# Fitting a nanobody to a DNA alkylation repair enzyme

How does a binder grip a surface that is rich in charge and offers only small patches of hydrocarbon? The site considered here, on a DNA alkylation repair enzyme from *Brevibacillus centrosporus*, is mostly helical and mixes carboxylates, basic groups and amides with an occasional leucine. Burying its polar groups costs them their water, and the binder has to repay that cost.

Target sequence: MTVDEVMQKLEEMGTEQTKKTFLRHGAKEPFFGVRVGDMKKLVKEVKRDQELAREWIHSEEEMIAACGWNTYSNYLSITPDEKLDLDEIKSLLQLIQNTIHSERNRVRYTMNQFVIAVGAYVSAMHHEAVDVAARIGAVRVDMGQTACKVPLATEYIKKIEERGKIGHKKKTCIC

Starting nanobody (VHH): QVQLQESGGGLVQPGGSLRLSCAASGTDKPPPLVGWYRQAPGKERELVASIDIKKTEFYAESVEGRFTISRDNVKNTLYLQMNSLKPEDTAMYYCRDFTKNSWGQGTQVTVSS

In silico complex, binder last:
């Protein structure tokens, strides 16, 4: 699925109610009015196109970039470590460390989630993710009019570690 | 299809310098994330440095402070400036486009007295 096809699908799926929900979560225009559940379904459809997913995280379009980081995080959560590109993950962690606090609002949220996902799901990269989590600290994101909070990556990863769950993969990223 | 061609390898003495180049062709856009790898005889290929399109740099600990990665997005070319070379830097050096998972043919760097 190409970027243009994803953009067209997102616009076709958009509704006024979904647009209001995204505004409540601090998303900025354009964001297509796509529900989180529909976004997760689209992410599952493109998970095998690694080349396309990788390109999204470098997009100049805020919501495409945010979708790219979210897609990569979901990919980490279901993919055995031996199939992951650990060198790319290292490079992306450094990019986050150097840029997260000057990034676009929704991208800051999804970059923080990526650090958590690496620290939680990728055993080989756990310590690097914890180091980056410590260096970035608290990440400010305008969540709009919702009660949702931006997790502190160090605390979230620590809780998973204390439960003995580091590296435990999900069966699917939709449920 | 992205095609990558390395150049600039050679024989140098310890403490010397080399500058590697990697020309990318077959694409109308600069690669979003690119890097240099090396493979010494009998060892696994390892990441040396990477750089994204916004010029954010990553370095392996073994080369930090001695090597500098850079890119020219107009010429679609990736560079590696290697200073203070050591015998352990002897390897075949490859450039990689991470997004397309494309590799160059490699250029040999030999550091020997």
């Amino acid at each position: 699925m190409t970027v243009d096809e994803v953009m067209q699908k997102l616009e076709e799926m958009g509704t006024e109610q979904t647009k209001k929900t995204f505004l409540r979560h601090g998303a900025k225009e354009p964001f297509f009015g796509v529900r989180v559940g529909d976004m997760k379904k689209l992410v599952k459809e493109v998970k095998r196109d690694q080349e396309l997913a990788r390109e999204w995280i470098h997009s100049e379009e805020e919501m495409i970039a945010a979708c790219g980081w979210n897609t990569y995080s979901n990919y980490l959560s279901i993919t055995p470590d031996e199939k992951l590109d650990l060198d790319e993950i290292k490079s992306l962690l450094q990019l986050i460390q150097n840029t997260i606090h000057s990034e676009r609002n929704r991208v800051r949220y999804t970059m923080n989630q990526f650090v958590i996902a690496v620290g939680a799901y990728v055993s080989a990269m756990h310590h690097e993710a914890v180091d980056v989590a410590a260096r970035i600290g608290a990440v400010r994101v305008d969540m709009g009019q919702t009660a949702c909070k931006v997790p502190l990556a160090t605390e979230y990863i620590k809780k998973i570690e204390e439960r003995g769950k580091i590296g435990h993969k999900k069966k699917t990223c939709i449920c | 299809q992205v095609q990558l061609q390395e150049s600039g390898g050679g024989l140098v003495q310890p403490g010397g310098s080399l500058r590697l180049s990697c020309a990318a062709s077959g694409t109308d856009k600069p690669p979003p994330l690119v890097g240099w790898y090396r493979q010494a005889p009998g060892k696994e290929r390892e990441l040396v440095a990477s750089i994204d399109i916004k010029k954010t740099e990553f370095y392996a600990e073994s080369v930090e402070g001695r090597f500098t990665i850079s890119r020219d997005n107009v010429k679609n070319t990736l560079y590696l400036q290697m200073n203070s070379l050591k015998p352990e830097d002897t390897a075949m050096y490859y450039c990689r486009d991470f997004t397309k998972n494309s590799w160059g043919q490699g250029t040999q760097v030999t550091v020997s007295s």

Every structure and every effect on binding described here comes from computation, not experiment. Residues are numbered sequentially along each chain, without an antibody numbering scheme. All substitutions are in the nanobody, and each variant is compared with the parent sequence, the best design up to that point.

At the start, the nanobody's CDR3 faces the target's Glu51, Glu55, Asp85, Asp87 and Glu88. CDR2 lies along the target helix running from Lys90 to Asn98, CDR1 touches target His58 and Ser91, and the framework meets target Asp87.

## CDR3 and the acidic patch

What does Lys100Arg do in CDR3? Predicted affinity is essentially unchanged, and the parent sequence stays. Lysine forms salt bridges with target Glu51 and Glu55, while arginine keeps only the one to Glu55. Either cation appears to suit this acidic spot.

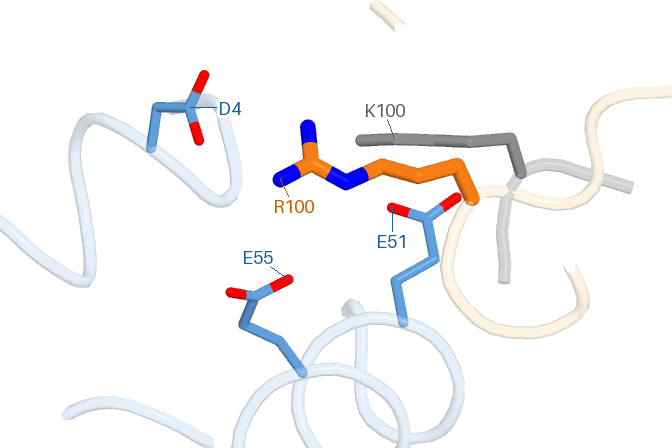
Lys100Arg near target Asp4, Glu51 and Glu55, with the old side chain gray, the new one orange and target residues blue. Each close-up shows one of several predicted models, with close polar atoms joined by dashes; the discussion ignores those that don't recur across predictions.

How does Ser50Arg + Glu57Phe + Thr99Gly fare? Predicted affinity falls sharply, and no reliable pose emerges. In the parent sequence, CDR2's Ser50 hydrogen-bonds to target Ser91, Glu57 skims target Gln94 and Asn98, and CDR3's Thr99 rests on target Glu55. Arginine may crowd the serine's place, and glycine has no side chain to pack, but their effects cannot be separated.

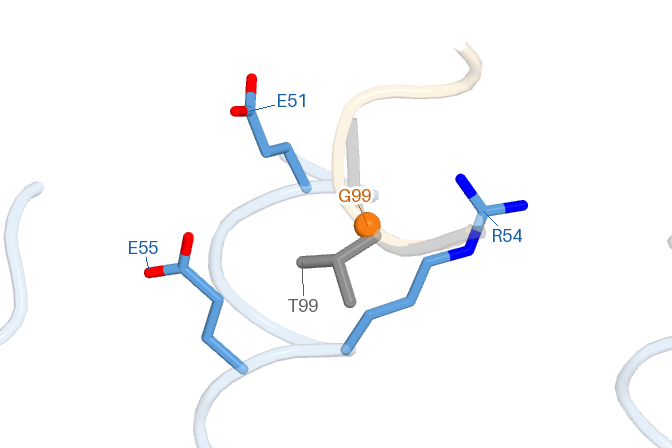
Thr99Gly near target Glu51, Arg54 and Glu55, with the variant laid onto the parent's pose.

What about Thr99Ile alone? This variant is less likely to bind, by the model. Isoleucine extends the threonine's contact with target Glu55 to Glu51 and Arg54, and the binder's Arg96 is no longer close to the like charge of that arginine. Both sound helpful, but covering charged groups with hydrocarbon probably costs more than it returns.

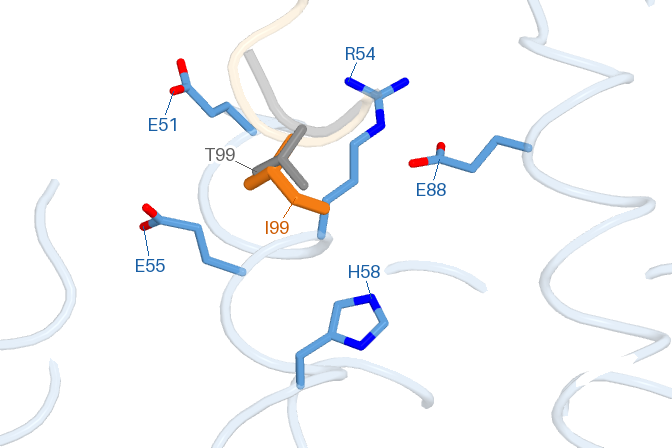
Thr99Ile among target Glu51, Arg54, Glu55, His58 and Glu88.

## The helix face around target Ser91

What happens with Leu33Ile + Phe58Asn? Predicted affinity falls. CDR1's Leu33 packs against target Ser91, whereas isoleucine only grazes Leu92. In CDR2, Phe58 lies on target Lys90 and Gln94, which asparagine hardly reaches, and the binder's Asp52 loses its packing on target Leu95. The interface seems to loosen, though either substitution could be responsible.

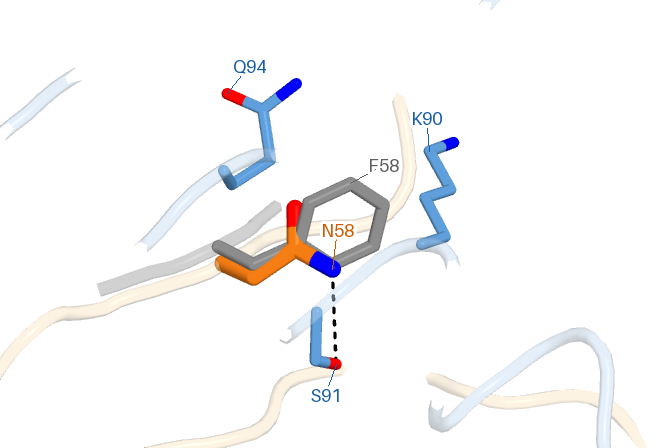
Phe58Asn beside target Lys90, Ser91 and Gln94.

And Phe58Leu on its own? Predicted affinity rises greatly, and this becomes the parent sequence. Leucine keeps the contact with target Lys90 and trades Gln94 for Ser91. A lysine's stem is hydrocarbon, so it can support nonpolar packing, and the compact, branched leucine probably fits beside it better than a flat ring does.

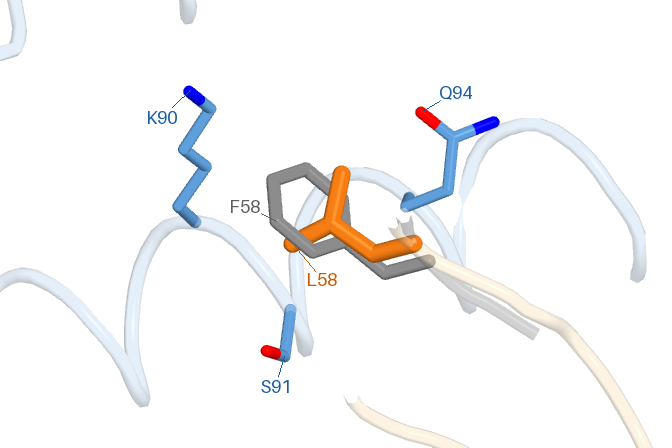
Phe58Leu with target Lys90, Ser91 and Gln94.

## The rim of the interface

Where does Asn101Tyr, in CDR3, lead? The variant is far less likely to bind, by the model, which cannot place it with confidence. Asn101 only brushes target Arg54, so lost contacts explain little. The ring may disturb the loop or its approach to the target.

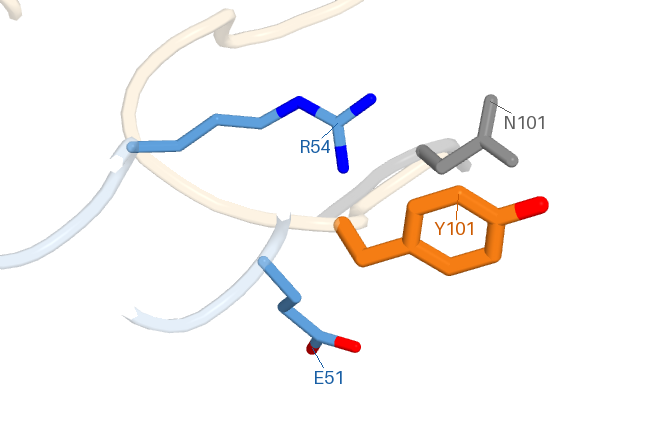
Asn101Tyr near target Glu51 and Arg54.

What comes of Lys29Arg + Thr56Val? Predicted affinity rises, and both are carried forward. In CDR1, Lys29 has no lasting contact, while arginine reaches target Glu55 for a salt bridge. In CDR2, valine replaces threonine's hydroxyl with a methyl and adds target Leu95 to its packing on Gln94 and Asn98. The binder's Lys54 also regains a salt bridge to target Glu103, present in the starting design. Both substitutions make chemical sense, and neither can claim the credit alone.

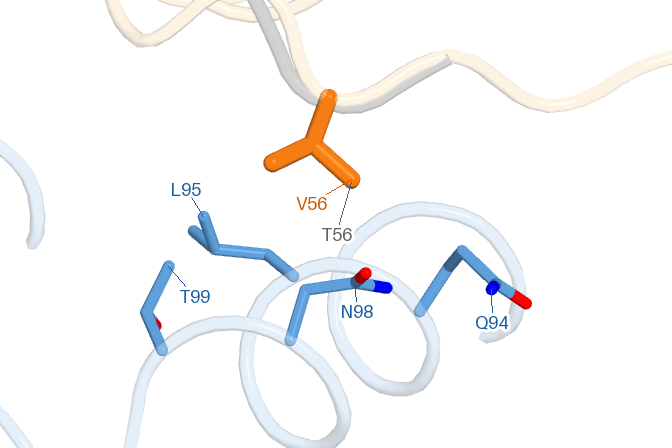
Thr56Val against target Gln94, Leu95, Asn98 and Thr99.

How does the model respond to Asp52Ser + Glu57Pro + Asn101Asp? Predicted affinity rises, giving a new parent sequence. Before and after, binder positions 52, 57 and 101 merely graze target Leu95, Gln94 and Arg54, respectively, so the contacts do not explain the gain. Removing a charge beside a leucine, stiffening CDR2 and placing an acid near an arginine are all possible contributions.

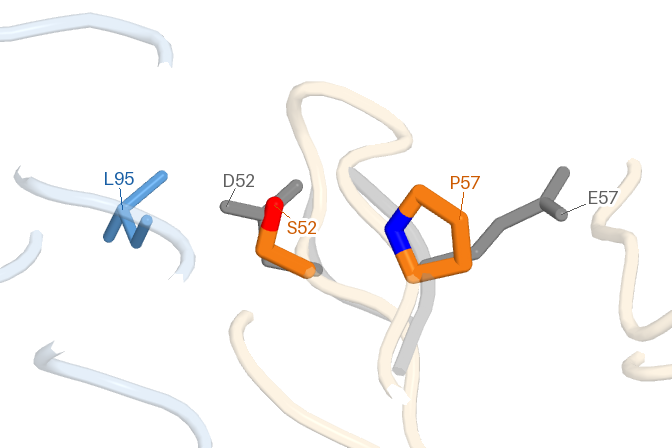
Asp52Ser and Glu57Pro, shown with target Leu95.

## Around target Asp85, Ser91 and His58

What is the effect of Arg96Leu in CDR3? Predicted affinity drops steeply, with no dependable pose. Arg96 sits near the like charge of target Arg54, but it also forms a salt bridge with target Asp85. Leucine removes both interactions, and the result suggests that the bridge is worth much more than the repulsion costs.

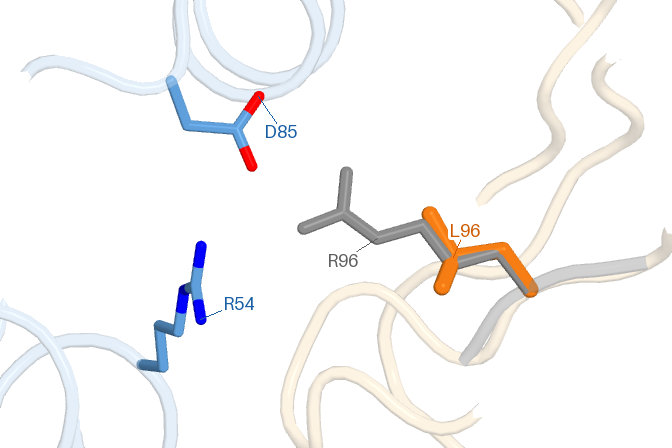
Arg96Leu near target Arg54 and Asp85, with the variant placed on the parent's pose.

What follows from Arg29Tyr + Ser50Pro + Leu58Ala? The variant is much less likely to bind, by the model, and its pose shifts. Neither residue at binder position 29 holds a steady contact, so the arginine's earlier bridge has not persisted. Proline touches target Ser91 without serine's hydrogen bond, and alanine gives up target Lys90 and Ser91 for Gln94. The binder's Val56 gains target Thr99, but Leu33 leaves Ser91. Unravelling the contacts around that serine is a plausible cause.

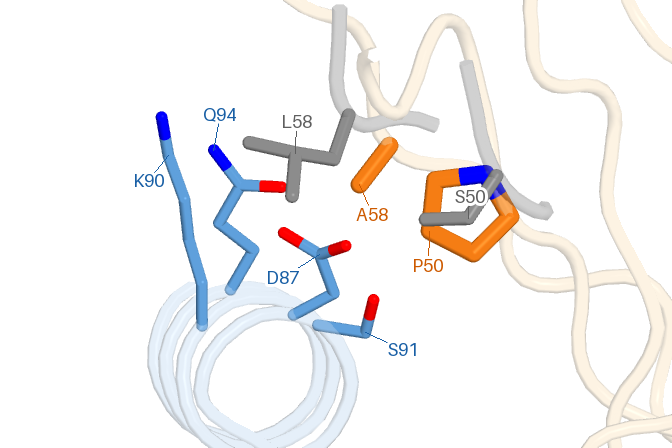
Leu58Ala and Ser50Pro near target Asp87, Lys90, Ser91 and Gln94.

What does Pro32Leu change in CDR1? Predicted affinity holds about level, so the parent sequence is kept. Leucine adds target Ile57 to proline's contact with His58, and the binder's Arg29 now packs on that histidine and hydrogen-bonds to its side chain and backbone. A longer list of contacts need not mean tighter predicted binding.

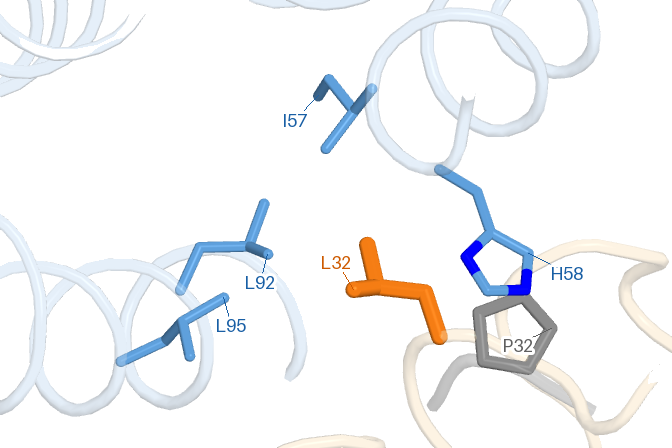
Pro32Leu with target Ile57, His58, Leu92 and Leu95.

How about Leu33Lys + Ser52Asn + Pro57Asp? Predicted affinity falls a long way, and the model finds no convincing pose. Ser52 and Pro57 only skim target Leu95 and Gln94, whereas Leu33 packs on target Ser91. A charge in that packed position is a natural suspect, though it is not tested alone.

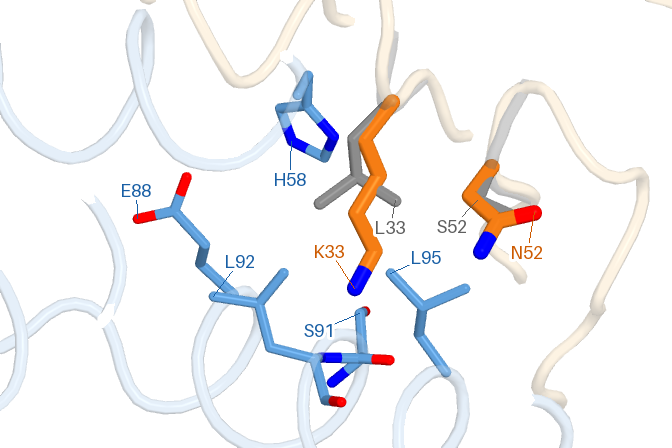
Leu33Lys and Ser52Asn, laid onto the parent's pose, near target His58, Glu88, Ser91, Leu92 and Leu95.

## Along CDR3 and CDR2

What does Asp101Trp bring to CDR3? By the model, the variant is less likely to bind. Aspartate brushes target Arg54, while tryptophan brushes Asp85 instead, and the binder's Lys100 gains a salt bridge to target Glu51. These contacts leave the loss unexplained, but tyrosine also fared poorly here, suggesting that the position prefers a small polar residue.

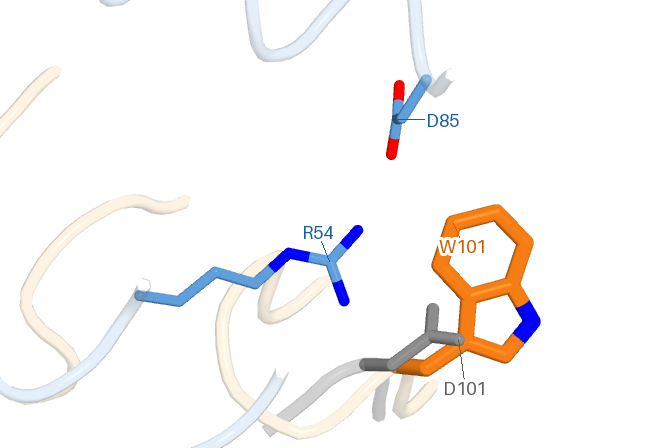
Asp101Trp near target Arg54 and Asp85.

How does Val56Leu compare in CDR2? Predicted affinity falls. Valine sits against target Gln94, Leu95 and Asn98, while leucine retains only Asn98. Both are hydrophobic, so shape probably decides: valine branches close to the backbone and seems to nestle where the longer side chain cannot.

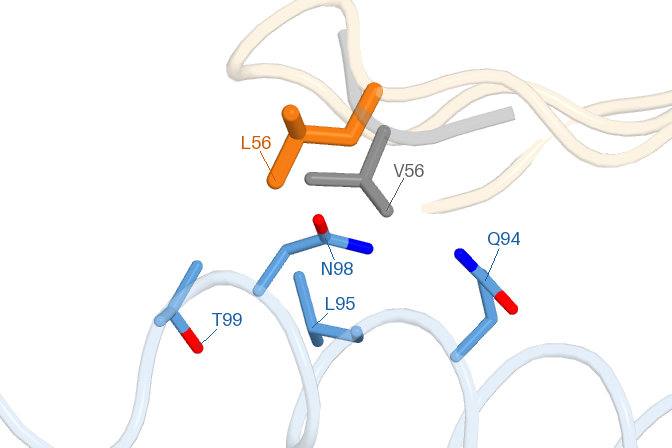
Val56Leu beside target Gln94, Leu95, Asn98 and Thr99.

What results from Leu58Phe + Phe98Gln? The variant is far less likely to bind, by the model, and has no trustworthy pose. It undoes the favorable leucine on target Lys90 and Ser91 and removes the CDR3 ring that packs on target Asp87 and Glu88. Earlier designs had a defined pose with Phe58, so losing Phe98 may well contribute.

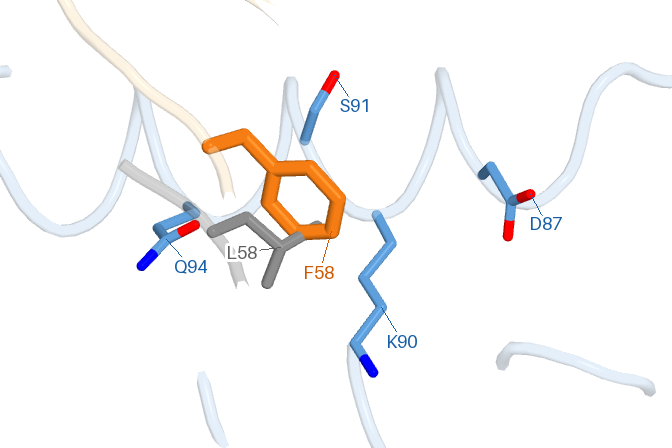
Leu58Phe near target Asp87, Lys90, Ser91 and Gln94.

And Pro32Leu + Ser52Asp + Lys54Arg? Predicted affinity falls heavily. Leu32 still rests on target His58, and Asp52 packs on target Leu95, which serine only grazes. The binder's new Arg54 keeps the salt bridge to target Glu103 and adds packing on target Thr99, while the binder's own Thr99 leaves target Glu55. Pro32Leu alone was neutral, which points to the CDR2 substitutions or the combination. Pressing a carboxylate against leucine may be part of the cost.

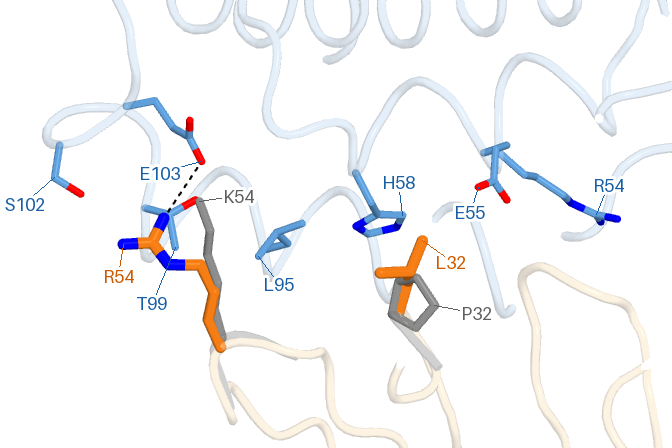
Lys54Arg and Pro32Leu with target Arg54, Glu55, His58, Leu95, Thr99, Ser102 and Glu103.

What does the model make of Lys54Glu + Val56Trp + Phe98Glu? Predicted affinity plunges, and no credible pose remains. Glutamates replace the lysine that pairs with target Glu103 and the ring that lies on target Asp87 and Glu88, while tryptophan takes valine's snug place by target Leu95. Repulsion and crowding are both plausible, in unknown shares.

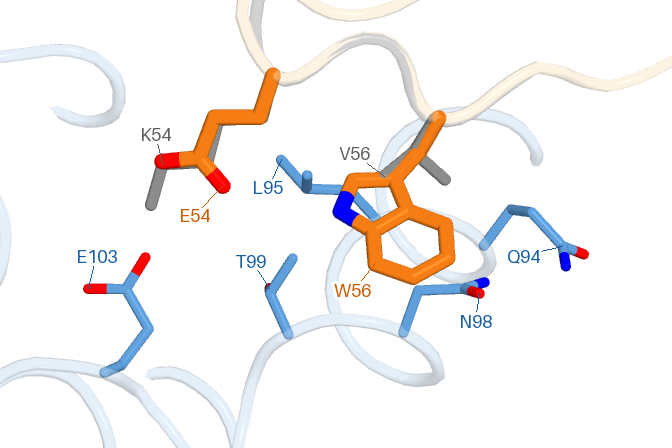
Val56Trp and Lys54Glu, laid onto the parent's pose, near target Gln94, Leu95, Asn98, Thr99 and Glu103.

## What the target asks of a binder

The best design carries Lys29Arg + Asp52Ser + Thr56Val + Glu57Pro + Phe58Leu + Asn101Asp. Its interface is modelled with confidence, and its predicted affinity is far above that of the starting nanobody.

Final sequence: QVQLQESGGGLVQPGGSLRLSCAASGTDRPPPLVGWYRQAPGKERELVASISIKKVPLYAESVEGRFTISRDNVKNTLYLQMNSLKPEDTAMYYCRDFTKDSWGQGTQVTVSS

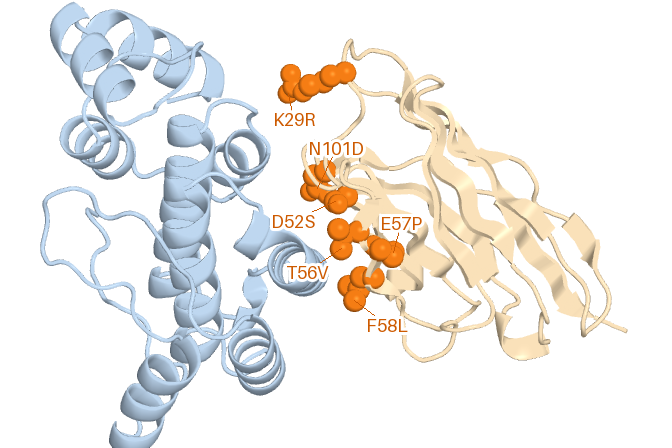
The final complex, with the target pale blue, the binder pale orange and side chains that differ from the start as orange spheres.

The predictions favor compact nonpolar side chains along the target helix: leucine at binder position 58 against Lys90 and Ser91, and valine at 56 against Gln94, Leu95 and Asn98. They also favor positive charges facing the target's acids, with the binder's Arg96 paired to Asp85, Lys54 to Glu103, and lysine or arginine at 100 to Glu55.

The binder's Leu33 and Ser50 on target Ser91, and Phe98 on target Asp87 and Glu88, look worth keeping, although they were changed only in combinations. Binder position 32 accepts proline or leucine against target His58. Framework Tyr37, which hydrogen-bonds to target Asp87, and Leu47, which packs on it, were never varied.

The predictions argue against aromatic rings at binder position 101, isoleucine in place of threonine at 99, a longer side chain at 56, leucine in place of Arg96 and, less certainly, acids facing the target's acids. On this surface, they favor close fit and matched charge over added bulk.